A phenylalanine flanked by charged residues sits on a loop at one edge of this binding site, next to a sheet rich in tyrosines. The target is RPABC3 from an unclassified Amoebophrya, a subunit shared by RNA polymerases I, II and III. The minibinder has 63 residues and meets it mainly through a strand and a helix.

Target sequence: MPAAATSSSTNQTSAITEYGALMQPPNLLLEDVMTVSNVDHSRFDKVGRITLESQETSTKLEYDVYTELYPVEVGESLHIVMLKTLALGEKLESYAQHDKRVLGANIADKFGYVTYGTCYERSQKDGKTTVHISFGGLLMRATSEDTHLRGINLDDRVYCLVKKDDLVS

Starting binder: QKKYQIIVVELPNGRVIISAFFGGYESNIIFPKEKDPEKYEKIMEDFKEIAKEAFKRFLEERQ

Computed backbone of the complex, before any changes:
Amino acid sequence: MPAAATSSSTNQTSAITEYGALMQPPNLLLEDVMTVSNVDHSRFDKVGRITLESQETSTKLEYDVYTELYPVEVGESLHIVMLKTLALGEKLESYAQHDKRVLGANIADKFGYVTYGTCYERSQKDGKTTVHISFGGLLMRATSEDTHLRGINLDDRVYCLVKKDDLVS
Amino acid sequence: QKKYQIIVVELPNGRVIISAFFGGYESNIIFPKEKDPEKYEKIMEDFKEIAKEAFKRFLEERQ
């Protein structure tokens, strides 16, 4: 009997390449380790507008986080990842409507806080690019060199995935 | 047509998804489920109020 068993190696390769494809361009929009330089609760008492500054680039984020749920303090290091999709293919129309088996077995499981939103403004000033993203009215403003934000365009849907990166504190 | 809507889904891995919908906009927050039931219920109610207020402010800022 001819060996269809070699197709098993194809399945292993597909699983490995699917994760790798998610964490590289064009799906990977931004990946950075950023330091919290400010937390402002004056706008909402259960939401912090956190200021994040890249440890390696000129990237700066101002990001509204539901800090009642996900506490963030000045001085913490956060691993920030922005992606177009959490899964390859077109099976995700809405996160709330997905089969819980699919949602529970994706890259978001590696992160402590995940938001999904829409880029509603993109501009350039003084050699820097700024993008504005709305996560249901909780906002992000990201400013950097254009090469770091080139993949985020007006009306794009984006995921922002956050985890603590404080192994040294 | 559609007004403000919130959907909560609990996942088998102990995480929770809260989704808010309004006028074609969707937002999602994914986080570990709070172990204290009373605190969990308060988190859900607080998110509903915060999401409504955040969306209201977003619309006002775009005028």

All structures and binding effects here are model predictions, and experiments might disagree. Each variant mutates the binder, starting from the best design so far, and is compared with that design.

Problem: Binder N28, in the third strand, rests against target Y95 and Y116. Is N28→Q a predicted upgrade for binding?

Solution: Yes, it's an upgrade, and it stays. Q28 leaves Y95 but keeps touching Y116 and forms a backbone hydrogen bond with it. The longer side chain may let the two strands pair more closely.

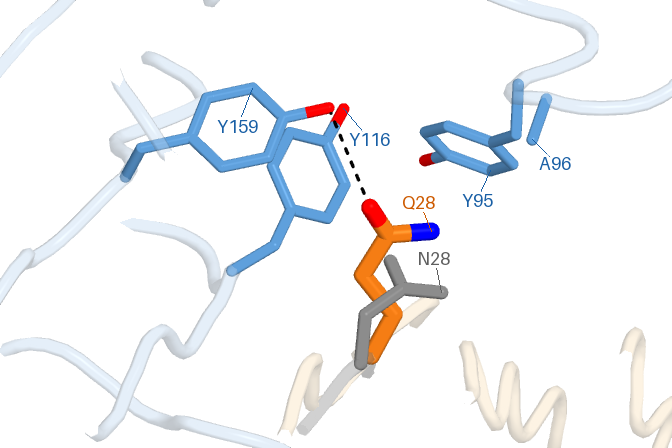
N28→Q near target Y95 and Y116, with the old side chain gray, the new one orange and target residues blue. The close-ups each come from a single predicted structure, whose polar contacts are dashed; a bond that most other predictions lack is treated as absent in the text.

Problem: On the binder's helix, E53 lies against target F44. Does E53→F leave predicted binding unchanged?

Solution: No, it goes down. F53 touches target R43 and F44, but binder A54 loses F44 and binder R57 loses its hydrogen bond to the R43 backbone. The ring may disturb its neighbors, and it removes negative charge near an arginine.

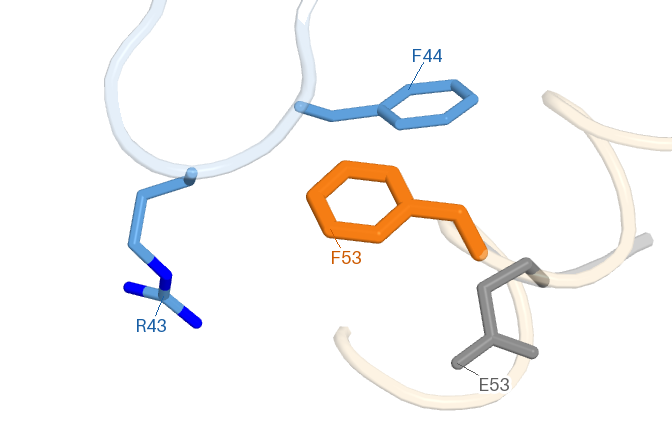
E53→F with target R43 and F44.

Problem: Helix residue F55 touches target G136. Would F55→V be expected to raise or lower binding?

Solution: Lower it, most likely. V55 still reaches G136, so the contacts explain little. Valine is smaller and less comfortable in a helix, which may matter.

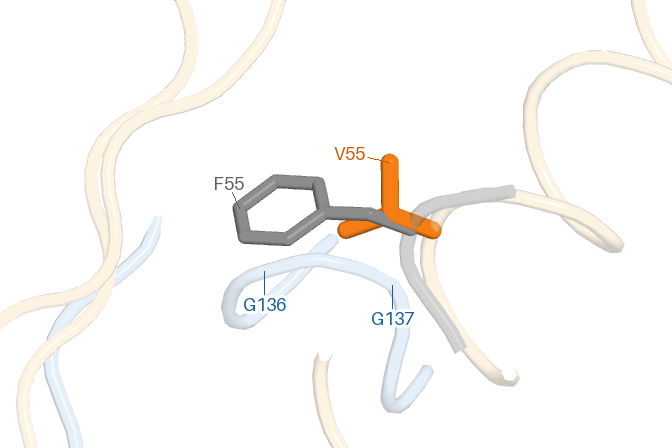
F55→V beside target G136 and G137.

Problem: Binder I30 packs against target V114 and pairs with its backbone, while helix residue I43 grazes target L69. Is I30→V + I43→Y an upgrade in the predictions?

Solution: No, it's a downgrade. V30 keeps both interactions and Y43 settles against L69, though binder L11 loses target L103. Neither mutation can be blamed separately.

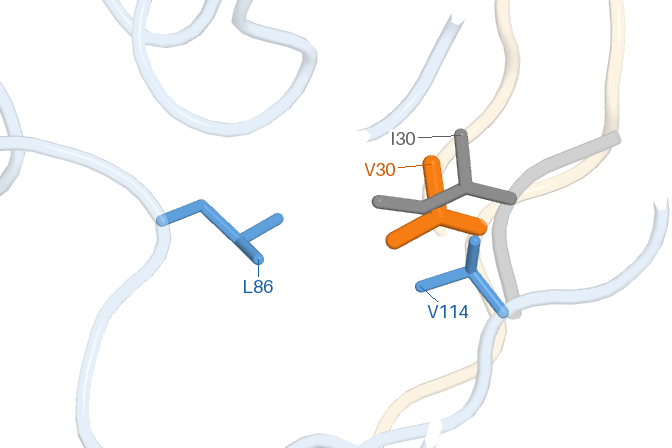
I30→V with target L86 and V114.

Problem: Loop residue N13 hydrogen-bonds to target D109, and I43 only brushes target L69. Does N13→K + I43→L leave modelled binding unchanged?

Solution: No, it goes up, and both mutations carry forward. K13 forms a salt bridge with D109. L43 nestles against target Y66, E68 and L69, with its backbone hydrogen-bonded to Y66. Either the charge pairing or leucine's better fit could be responsible.

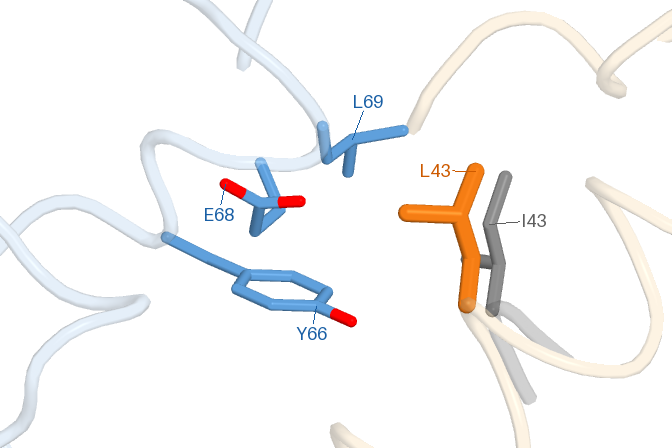
I43→L among target Y66, E68 and L69.

Problem: R15, in the binder's second strand, makes a salt bridge with target D109 and a hydrogen bond to the backbone of target F111. Would R15→M be expected to raise or lower binding?

Solution: Raise it, and by a lot, so M15 joins the best design so far. Methionine gives up both polar bonds and lies against target A108 and D109. This spot may prefer a flexible hydrophobic chain to a charge that is costly to strip of water.

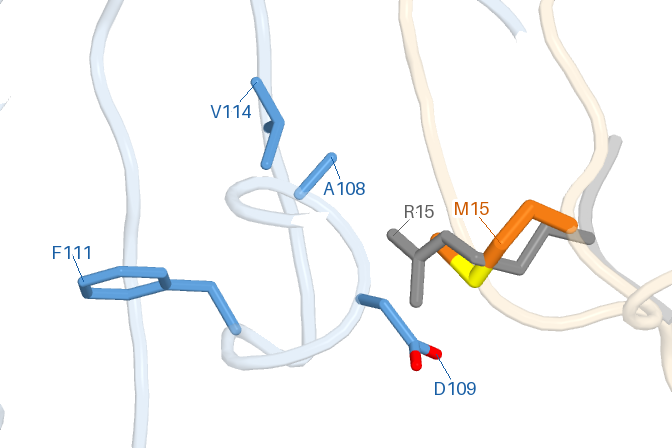
R15→M near target A108, D109 and F111.

Problem: I30 has side-chain and backbone contact with target V114. Is I30→L a predicted upgrade?

Solution: No, it's a steep downgrade. The binder no longer has a reliable placement, so there are no new contacts to read. Leucine branches farther from the backbone, and this strand position may depend on isoleucine's exact shape.

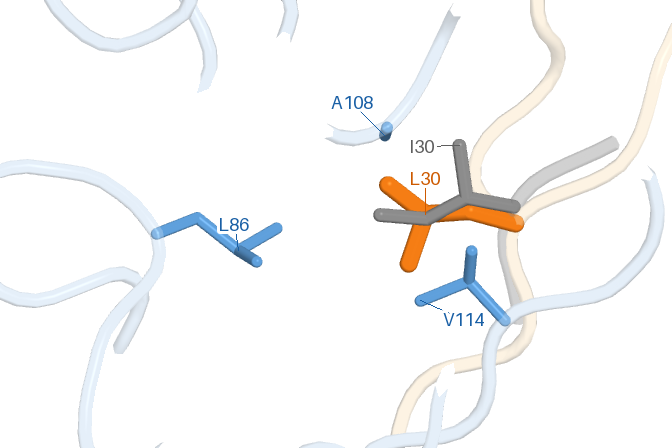
I30→L with target L86, A108 and V114.

Problem: The binder's helix residue D46 forms a salt bridge with target K46. Does D46→N leave computed binding unchanged?

Solution: No, it goes down. N46 still touches the lysine and adds a hydrogen bond to target E68, but the neutral amide apparently cannot make up for the lost charge pair.

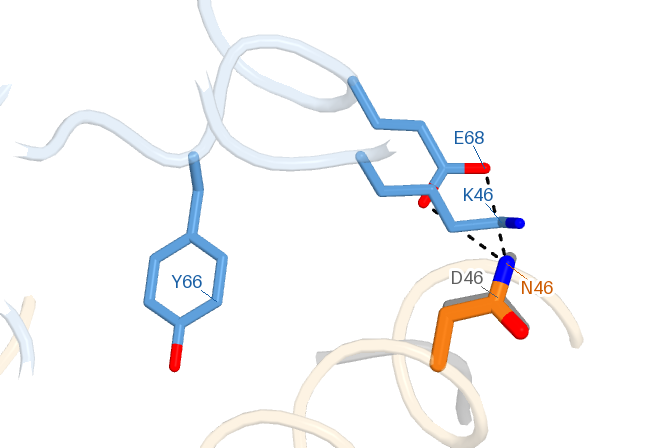
D46→N near target K46, Y66 and E68.

Problem: S27, in the third strand, sits against target F135. Would S27→A be expected to raise or lower binding?

Solution: Lower it sharply. A27 still touches F135, while binder M15 loses target A108 and binder Y25 loses target T118. The hydroxyl may help seat the strand, although it has no steady hydrogen bond to the target in the best design so far.

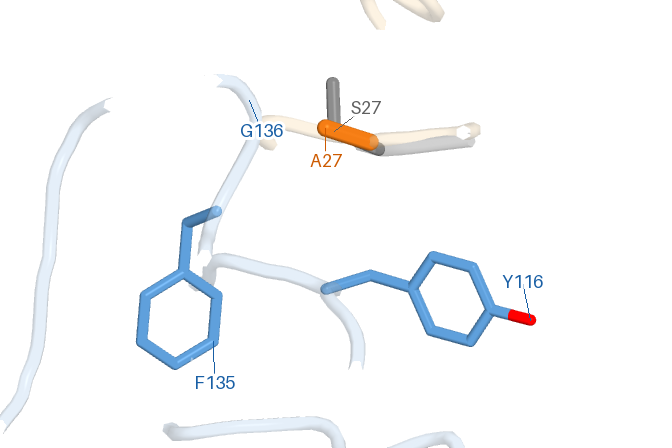
S27→A near target Y116, F135 and G136.

Problem: Binder D46 pairs its charge with target K46. Is D46→W an upgrade for predicted binding?

Solution: No, it's a downgrade. Tryptophan spreads across target K46, V47, Y66 and L138, but the salt bridge goes, and binder I50 loses target F44 and K46. As with asparagine, the missing negative charge is a likely cause.

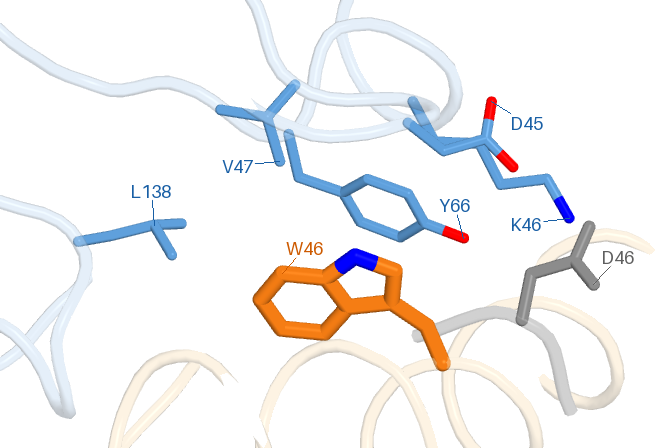
D46→W among target K46, V47, Y66 and L138.

Problem: Binder Q28 packs and pairs with target Y116, and R62, near the helix's end, leans on target Y120. Does Q28→M + R62→W leave predicted binding unchanged?

Solution: No, it goes down. M28 keeps the Y116 interactions and adds target Y159, while W62 stays on Y120. These contacts don't explain the drop, and either mutation could cause it.

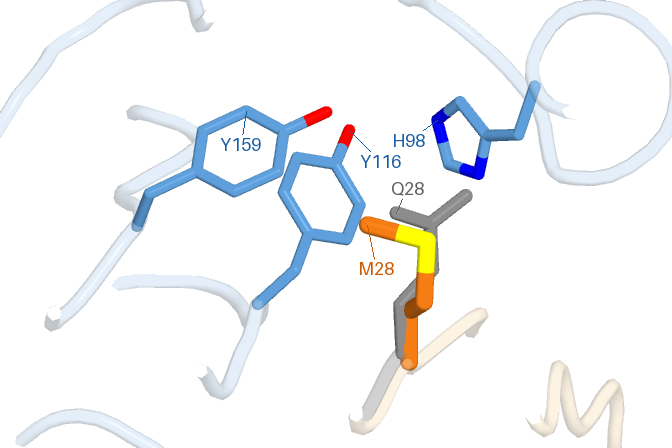
Q28→M near target H98, Y116 and Y159.

Problem: E53 still rests on target F44, now in a binder carrying K13, M15 and L43. Would E53→F be expected to raise or lower binding here?

Solution: Lower it, this time greatly. F53 finds no lasting target contact, binder A54 again loses F44, and binder F55 loses its backbone hydrogen bond to target G136. The bulky ring seems to unsettle the helix instead of stacking on F44.

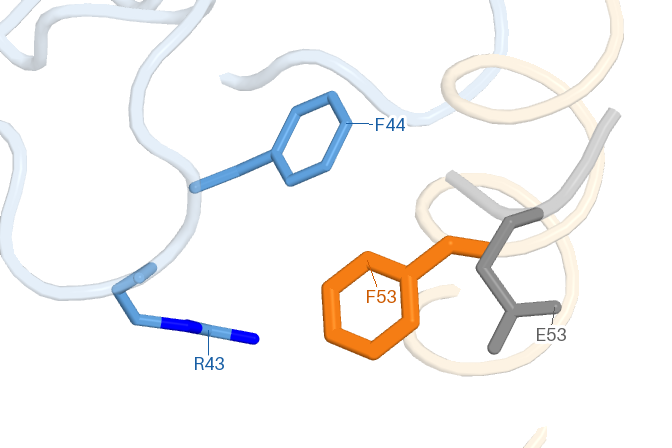
E53→F beside target R43 and F44.

Problem: I17, in the second strand, has no consistent contact with the target. Is I17→L a predicted upgrade?

Solution: No, it's a large downgrade. L17 makes no lasting contact either, and binder M15 loses target A108. The effect may be indirect, since isoleucine generally suits strands better and could support the binder's own sheet.

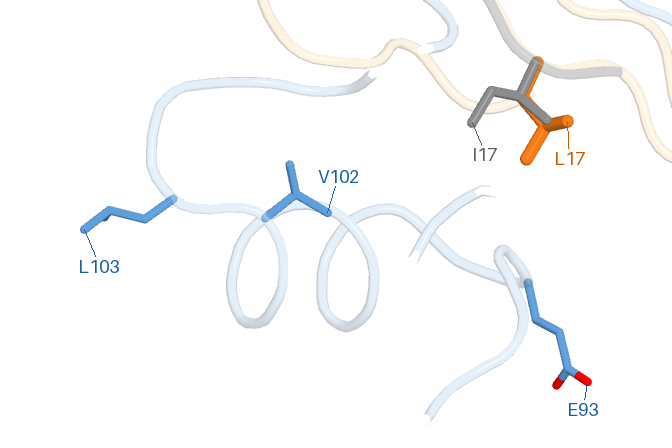
I17→L with target E93, V102 and L103.

Problem: In the best design so far, K13 only skims target N106, and I30 packs and pairs with target V114. Does K13→M + I30→V leave modelled binding unchanged?

Solution: No, it falls a long way. M13 grazes target D109, and V30 keeps its V114 interactions. Both variants containing V30 lose ground, which hints that valine is too small, but each has a second mutation.

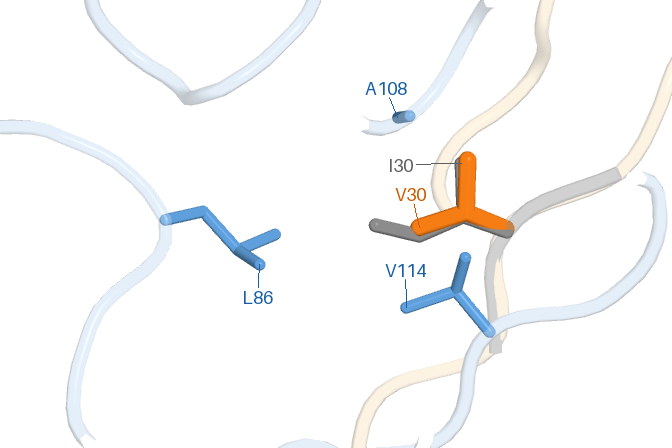
I30→V near target L86, A108 and V114.

Problem: Strand residue F31 touches target L69. Helix residue F47 lies against target Y66 and hydrogen-bonds to it through the backbone. Would F31→Y + F47→L be expected to raise or lower binding?

Solution: Lower it severely, leaving no trustworthy model of the complex. An added hydroxyl or a lost ring could upset the hydrophobic packing, but their effects can't be separated.

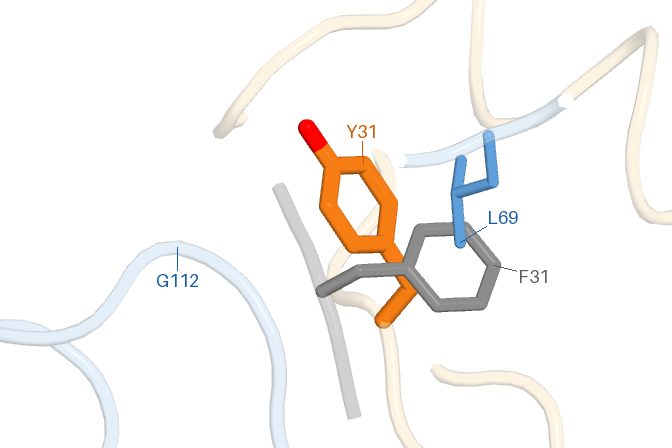
F31→Y near target L69 and G112.

Problem: Binder S27 contacts target F135. Is S27→G an upgrade in the predictions?

Solution: No, it's a major downgrade. G27 only brushes target Y116, F135 and G136, and binder F55 loses its backbone bond to G136. Glycine may loosen the strand, and its shared loss with alanine again points to serine's hydroxyl.

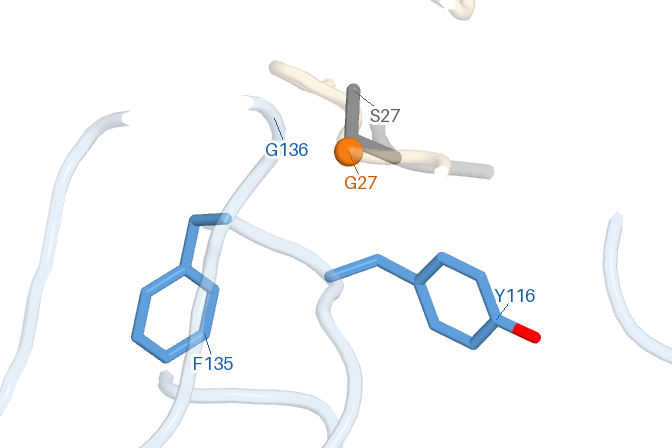
S27→G beside target Y116, F135 and G136.

Problem: Helix residue A54 fits against target F44 and G137. Does A54→V leave computed binding unchanged?

Solution: No, it goes down. V54 keeps both contacts and adds target L138, but binder I50 loses F44. The extra bulk probably nudges the helix off a close fit.

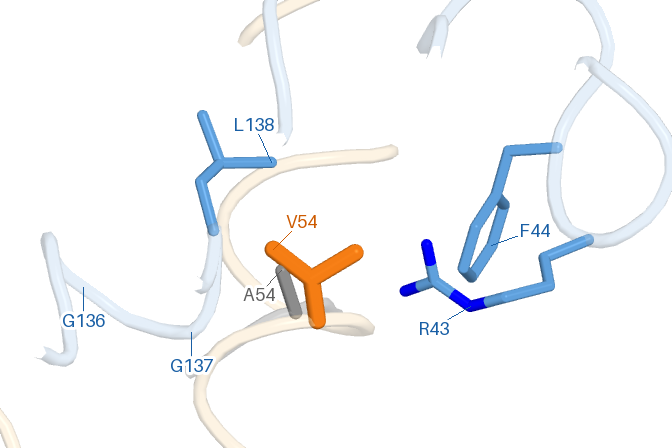
A54→V near target F44, G137 and L138.

Problem: Strand residue E26 lies against target Y116, and E53 against target F44. Would E26→G + E53→D be expected to raise or lower binding?

Solution: Lower it substantially. G26 trades Y116 for a backbone hydrogen bond to target Y95, and D53 hardly reaches F44. Both shorter residues give up packing, so either could contribute.

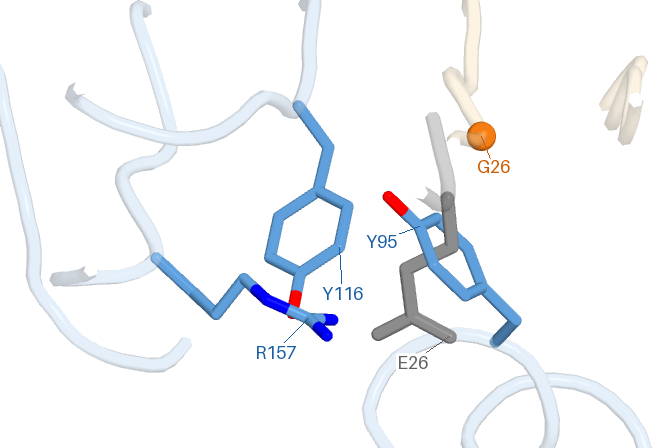
E26→G near target Y95, Y116 and R157.

The best design overall carries N13→K + R15→M + N28→Q + I43→L. It is predicted to bind far better than the start, and its interface is modelled with confidence.

Final binder: QKKYQIIVVELPKGMVIISAFFGGYESQIIFPKEKDPEKYEKLMEDFKEIAKEAFKRFLEERQ

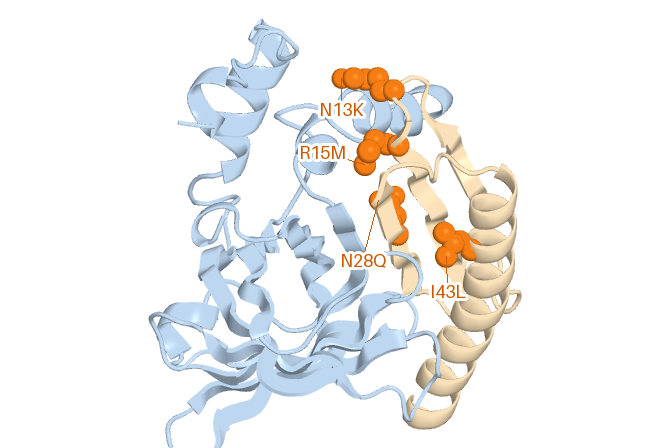
The whole final complex, with the target pale blue, the binder pale orange and the changed side chains as orange spheres.

The predictions favor a binder strand that pairs with target V114 and Y116, using isoleucine at binder position 30 and glutamine at 28, with serine at 27 against target F135. Beside target A108 and D109, they strongly prefer methionine to arginine at position 15. Lysine at 13 and leucine at 43 are favored as a pair, with the leucine resting on target Y66, E68 and L69.

Along the helix, they favor a negative charge at binder 46 for target K46, glutamate at 53 and a small alanine at 54 against target F44, and phenylalanine over valine at 55. The binder's F31, F47 and F58 supply aromatic packing against target L69, Y66 and Y120 respectively, though none is tested alone. The predictions discourage extra bulk beside target F44, removing the hydroxyl at 27 or the charge at 46, and swapping the strand isoleucines at 17 and 30 for leucine.